Shaping a minibinder against a DUF5615 family PIN-like protein

The starting design is an 89-residue minibinder that rests its third and fourth helices against the target, a DUF5615 family PIN-like protein from Anaerolineae. All structures and binding effects described here are computed, and none has been measured.

The target sequence, which may be one domain of the protein, is: MSKVKILLDEDVWVGLAEALRENGYDAISVRALNRMGFSDEEQMAFATADNRTILTHNIQDFAPMVADYFERGIPNSGVIVARQFDKGTLLRRTLTLLKSVTSEEMANTLRFV

The starting binder sequence is: QKETVTEEEFKEAAKLIEKLSKDPDLYDSFIEKVKSDVEDDEEEAAFYMVIVILRKFGDNPNSEEAKRKRKYYSKYILKMLEKLKEFLQ

Computed backbone of the complex, before any changes:
């Protein structure tokens, strides 16, 4: 179906958005949107309204939130949690995951790279 | 080793979670035990999802969404089943 659209959390290397775009994905950083300082809940709502999966290093805040939203039936466009990899590894593992899933499959889902 | 949960195993895990949920003190003790035993943050985060998956799909494990969630979280569902069995024996 549809390719995943991505919103990078502010803790993620901003250059990943451009690298993903060069590989054919619609990706943008919260930093490029001037959305730094919003709560994680506000970022999730924005991402869902724009049908974007959040990519973040902040497992501690986002993993419980996705689980809570899923249990309560609150729709979300999913979250990808990435460990702190070097930039090349981050890009490669992210692309591998994005090639394996659709936007519809990411809904209400927590994935890891 | 085994990395793919069967429908039967999924239903078993779901029944055990439901049983625990009826006793809040016992449930809290189980959750504390699981948290103390996780190997890393990824496993802990995956277990958040697994508990919800078991609760939501225990009675309807073969919808398209249930099958996708069972597939992706299979190894964590199997680990959860093992922990449930050990706790309740």

Helix 3 of the binder lies along the target helix that includes I59 and E71. Binder D41, E42 and A45 cover target I59 and F112, while binder M49 reaches target V66, A67, F70 and L110. Several other binder side chains gather around target F70, and binder R55 forms a salt bridge with target E71. From helix 4, binder K69, Y72 and Y73 hydrogen-bond to the target stretch from T109 to R111. Edits always name binder residues, and each variant is made from the running best and compared with it.

What happens to binding when the binder carries A46->V/Y48->H/F57->Y/E65->R? Beforehand, A46 grazes target F112, Y48 lies against target A63 and P64, and F57 and E65 both touch target F70. Binding probably deteriorates sharply. The variant has no reliably predicted placement on the target, so the loss cannot be traced to any one edit. The starting design remains the running best.

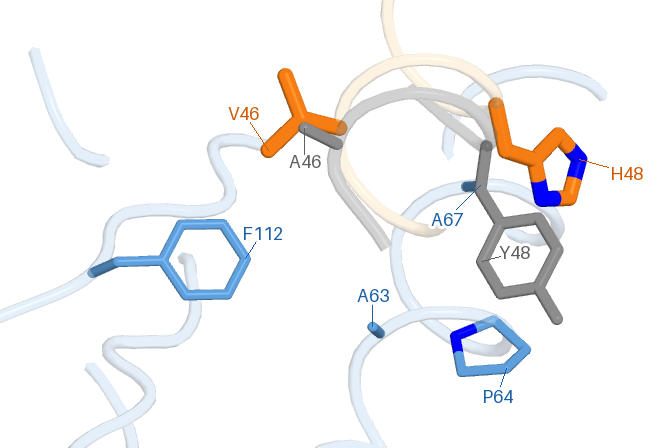
Binder edits Y48->H and A46->V near target A63, P64, A67 and F112, with old side chains in gray, new ones in orange and target residues in blue. In every panel, a dashed line is a polar contact in that particular model; some don't hold up in repeat predictions, and the text doesn't count them.

Is the Y48->M variant, which replaces the ring lying on target A63 and P64, a stronger binder? Yes, it is predicted to be stronger, and it becomes the running best. M48 itself keeps no steady hold on the target, but binder R68 now touches target E105, and binder K69 packs on target T109 and hydrogen-bonds to the backbone of A107. Binder V52 leaves target A67. Removing the ring may let the binder settle with helix 4 closer in.

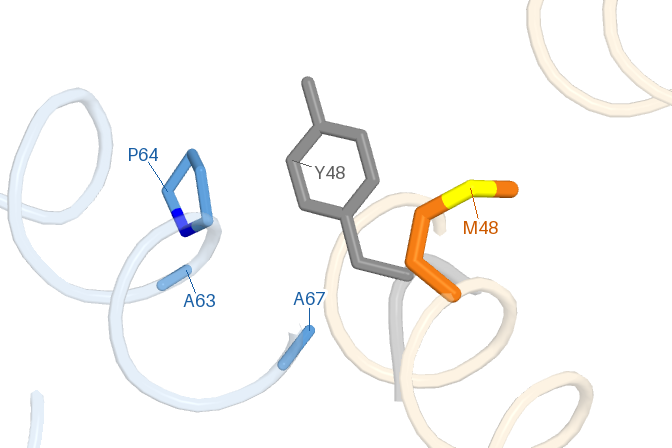
Binder edit Y48->M beside target A63, P64 and A67.

What verdict would you give D41->E/K56->A/F57->E? D41 touches target I59 and hydrogen-bonds to Q60. K56 and F57 both pack against target F70, and K56 also bonds to its backbone. The verdict is very unfavourable: predicted binding drops steeply, and no dependable complex emerges. Stripping two partners from target F70 while placing a charge beside its ring is a possible cause, though the edits are not separated.

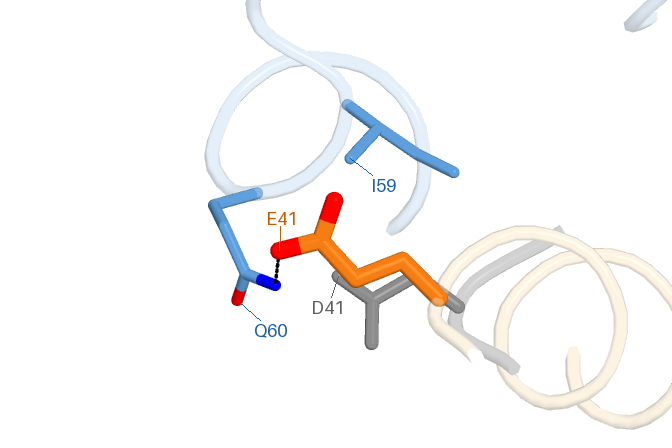
Binder edit D41->E beside target I59 and Q60.

What does K56->V alone do to binding, given that the lysine both packs on target F70 and bonds to its backbone? Binding probably deteriorates a great deal, and the edit is not kept. Valine still touches the ring but has no side-chain hydrogen-bond donor, and binder M49 loses target L110. With these neighbours, the shorter side chain seems to leave the helix less well seated.

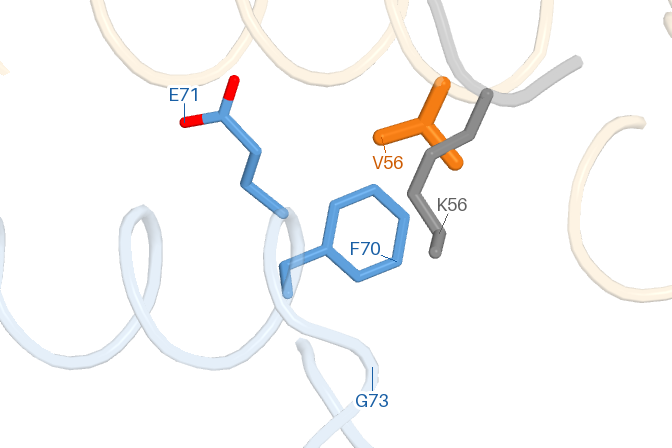
Binder edit K56->V near target F70, E71 and G73.

Is D41->W/R68->K/Y72->Q a stronger binder? The outgoing D41 meets target I59 and Q60, R68 touches target E105, and Y72 leans on target R111. No, it is predicted to be far weaker, and the model cannot place it with confidence. A bulky tryptophan may fit poorly where a small acid sat, but any of the edits could be responsible.

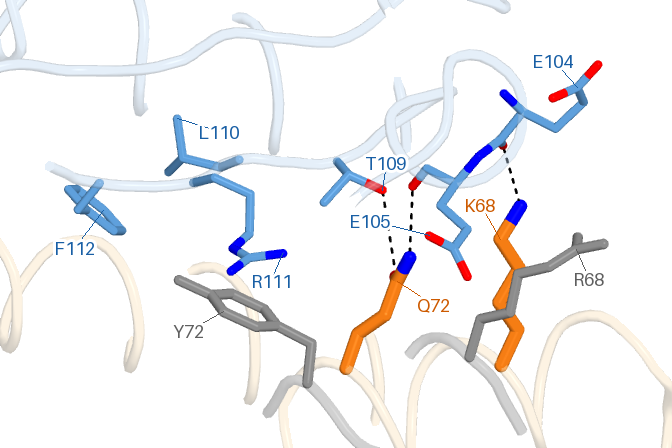
Binder edits Y72->Q and R68->K near target E104, E105 and T109 to F112.

How would you judge E3->V/V52->A/R55->K/K56->V? E3 sits in a loop with no steady target contact, V52 touches target F70 and E71, R55 pairs with target E71, and K56 holds the ring and backbone of target F70. The prediction is favourable, binding goes up, and all four edits enter the running best. A52 rests on target A67, K55 keeps the salt bridge and also packs against target E71, and V56 covers target F70 and E71. V3 stays out of contact, while binder M49 loses target L110 and binder K69 loses target F70.

The same K56->V fared badly alone, so context matters. Perhaps shrinking position 52, one helical turn away, lets the valine come close enough to be useful, although no variant tests that pair by itself.

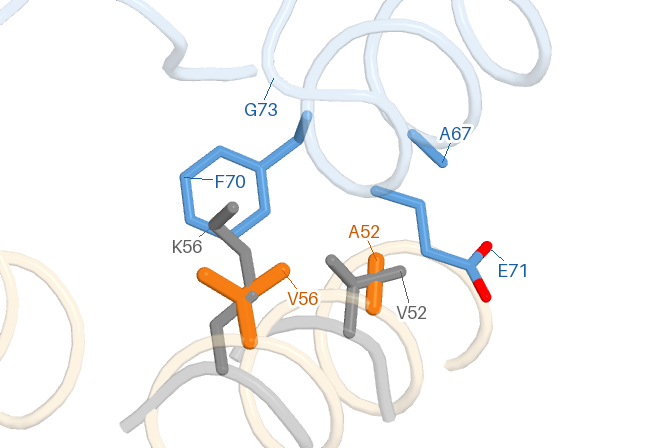
Binder edits V52->A and K56->V near target A67, F70, E71 and G73.

What happens when F57->Y adds a hydroxyl to a ring that packs on target F70? Binding probably deteriorates, so the running best stands. Tyrosine touches the same target residue, and the contacts do not explain the loss. Its hydroxyl gains no bond to the target and may be costly to shield from water.

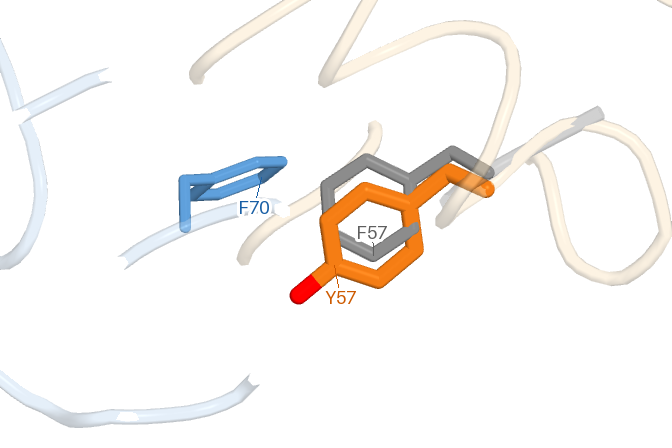
Binder edit F57->Y beside target F70.

Does E42->A, which trims a glutamate lying against target F112, make a stronger binder? No, the model makes it weaker, and the glutamate stays. Alanine still reaches target F112, and binder K69 regains target F70. The longer side chain probably covers the ring better, and its negative charge may suit the nearby target R83.

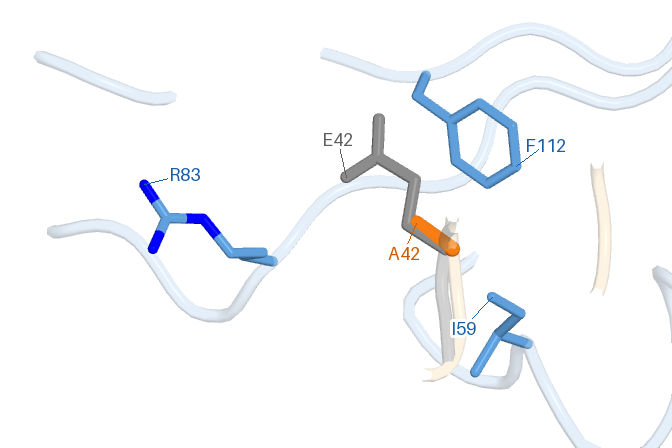
Binder edit E42->A near target I59, R83 and F112.

What is your verdict on E42->V/E65->L/Y72->E? In the running best, E42 packs on target F112, E65 hydrogen-bonds to target N108, and Y72 both packs on and bonds to target R111. It is strongly unfavourable, with a large fall in computed binding. V42 touches target I59 and F112, but L65 has no lasting contact and E72 only skims target E105 and T109. Binder K69 trades target A107 and N108 for F70, and binder A52 leaves target A67. Helix 4 appears to loosen, and the new acid makes no salt bridge with target R111.

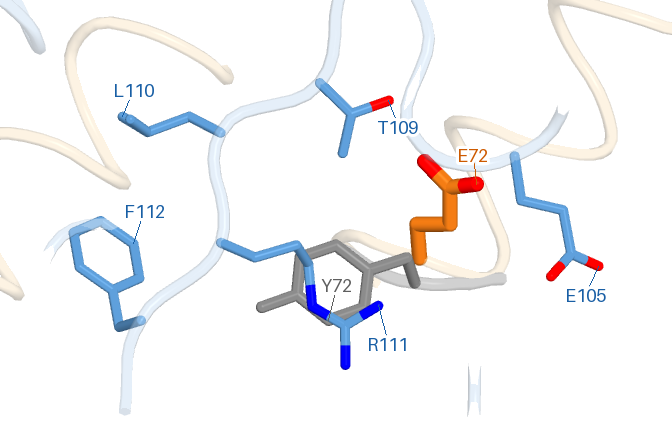
Binder edit Y72->E near target E105 and T109 to F112.

How does binding respond to E42->I/A45->G/E65->K? E42 lies on target F112, A45 sits against target I59 and F112, and E65 bonds to target N108. Binding probably deteriorates severely. I42 touches target R83 and F112, G45 only brushes target A63 and L110, and K65 finds no steady partner. Binder K69 loses target A107, N108 and T109, and the new contacts, from binder A46, M48 and K69 to target F112, P64 and F70 respectively, do not compensate. Glycine removes a packing methyl group and tends to destabilise helices, which may contribute.

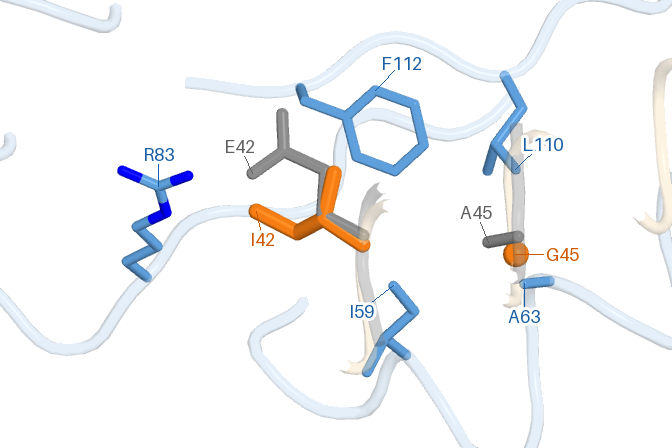
Binder edits E42->I and A45->G near target I59, A63, R83, L110 and F112.

Is A45->V/V56->A/E65->P a stronger binder? These replace the alanine on target I59 and F112, the valine on target F70 and E71, and the glutamate bonded to target N108. No, it is expected to be much weaker, and it yields no trustworthy pose. Valine could crowd the space at 45, alanine offers less surface at 56, and proline could disturb helix 4, but their effects cannot be told apart.

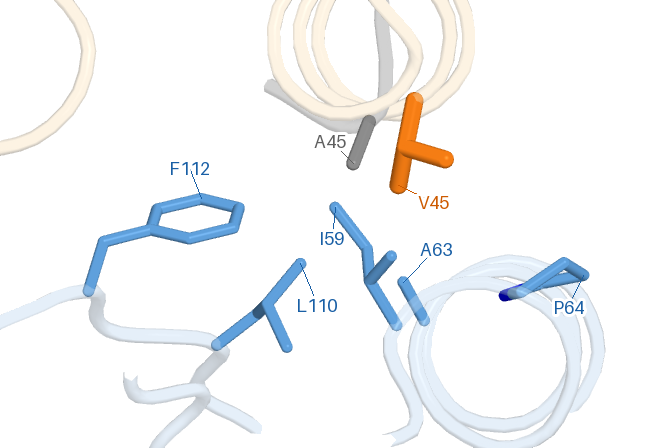
Binder edit A45->V near target I59, A63, P64, L110 and F112.

What verdict does K55->Y deserve, when the lysine packs against target E71 and forms a salt bridge with it? It is neutral: predicted binding is about flat, and the running best is unchanged. The binder adopts a different pose, however, with Y55 on target I59, at the other end of the target helix. A similar outcome in another pose does not show that tyrosine can stand in for the salt bridge.

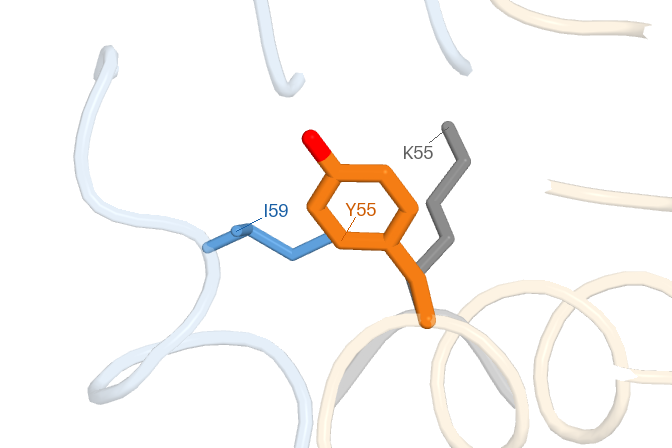
Binder edit K55->Y and target I59, with the old binder laid onto the new pose.

What happens to binding with F57->A/D59->R/Y72->V? F57 packs on target F70, D59 has no steady target contact, and Y72 packs on and bonds to target R111. Binding probably improves, and this becomes the running best. A57 barely reaches target F70, V72 grazes target T109 and R111, and R59 has no steady contact. Binder E65 exchanges its bond to target N108 for packing on F70, and binder R68 meets target E104.

Evidently neither aromatic ring is indispensable in this combination. Smaller side chains may ease the fit, or the positive charge may suit the acidic target surface, but no single edit can take the credit.

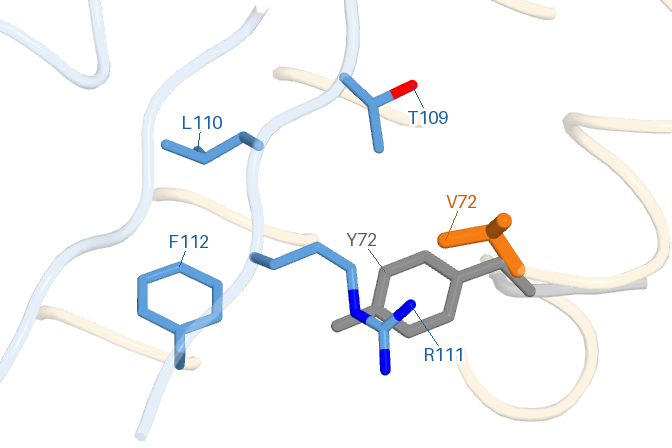
Binder edit Y72->V near target T109, L110, R111 and F112.

Is I53->V/K69->A/R70->A predicted to be a stronger binder? I53 and K69 touch target F70, K69 also hydrogen-bonds to target T109 and the backbone of A107, and binder R70 has no steady target contact. Yes, it is modelled as stronger, and all three edits are carried forward. V53 and A69 both remain against target F70. Binder R59 now bonds to the backbone of target E71 and binder V72 packs on target R111, while binder R68 and Y73 lose contact with target E104 and T109 respectively. Compact packing around the target's ring may be worth more than the bonds of a flexible lysine.

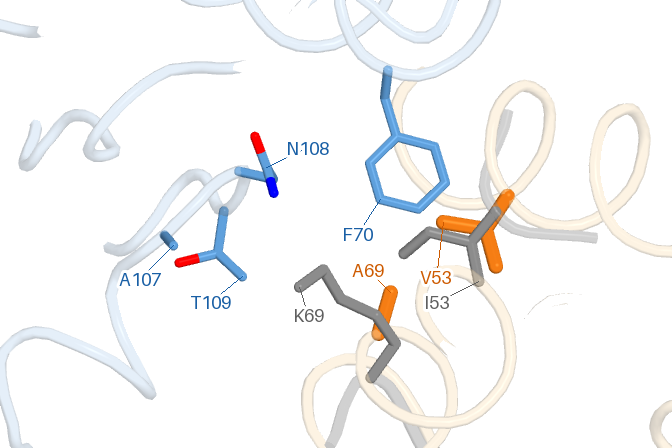
Binder edits K69->A and I53->V near target F70, A107, N108 and T109.

How would you rate Y73->Q, where the tyrosine hydrogen-bonds to the backbone of target L110? It is unfavourable, since predicted binding goes down, and the edit is dropped. Glutamine makes the same bond, and binder V72 even gains target T109. The bond alone therefore seems insufficient; a rigid ring may present its donor more steadily than a flexible side chain can.

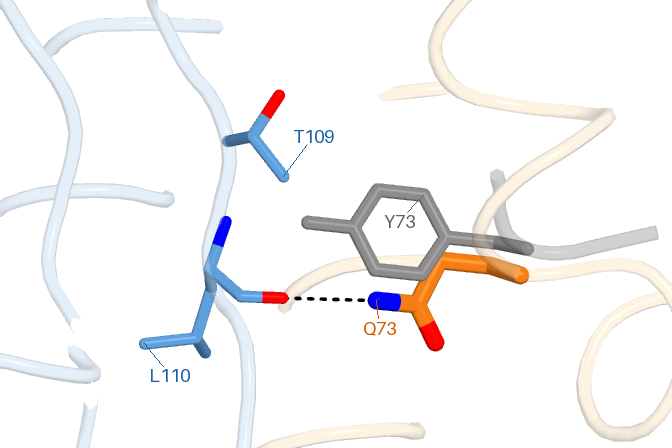
Binder edit Y73->Q beside target T109 and L110.

What becomes of binding with M48->A/K55->R/Y73->E? M48 grazes target A67, K55 packs and pairs with target E71, and Y73 bonds to the backbone of target L110. Binding probably deteriorates, leaving the running best in place. A48 and R55 keep their predecessors' contacts, and binder R59 gains a salt bridge with target E71, but E73 only brushes target L110. A charged glutamate cannot donate a hydrogen bond to a backbone carbonyl, so position 73 is the likeliest cause, though it is not isolated here.

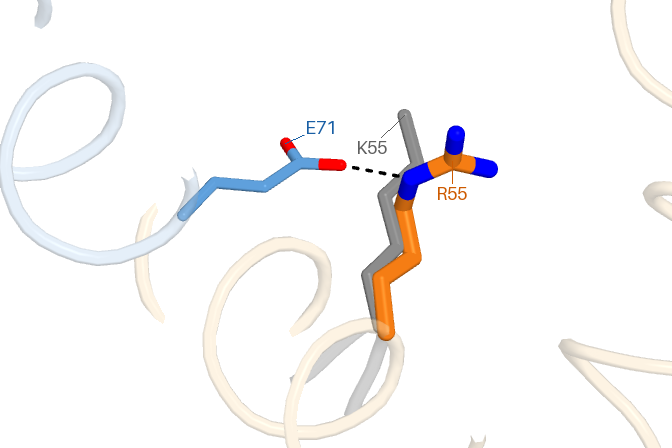
Binder edit K55->R beside target E71.

The best design overall carries E3->V/Y48->M/V52->A/I53->V/R55->K/K56->V/F57->A/D59->R/K69->A/R70->A/Y72->V. It is predicted to bind far better than the starting design, and its interface is modelled with confidence.

Its sequence is: QKVTVTEEEFKEAAKLIEKLSKDPDLYDSFIEKVKSDVEDDEEEAAFMMVIAVLKVAGRNPNSEEAKRAAKVYSKYILKMLEKLKEFLQ

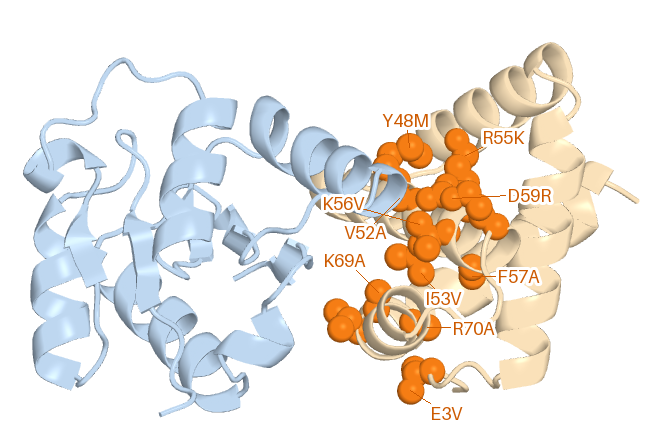
The final complex, with the target in pale blue, the binder in pale orange and side chains that differ from the start as orange spheres.

For this target, the predictions favour compact nonpolar packing around F70. Binder M49 spans target V66, A67, F70 and L110, binder V53, V56 and A69 surround the ring, and binder A52 rests on target A67. Small residues at 57 and 72 belong to this arrangement too, and methionine does better than tyrosine at 48. Most of these gains come in groups, and valine at 56 is favoured only alongside other edits.

At the edges, the predictions favour polar partners. Target E71 takes a salt bridge from binder K55 and a backbone hydrogen bond from binder R59. Binder Y73 bonds to the backbone of target L110. Binder D41, E42 and A45 cover target I59 and F112, with E42 also forming a salt bridge to target R83 in the final complex.

The predictions argue against trimming E42, replacing Y73, putting tyrosine at 57, or shortening K56 on its own. More tentatively, because these edits come only in combinations, they discourage replacing D41 or E65, making A45 either larger or smaller, and placing an acid at 57 or 72.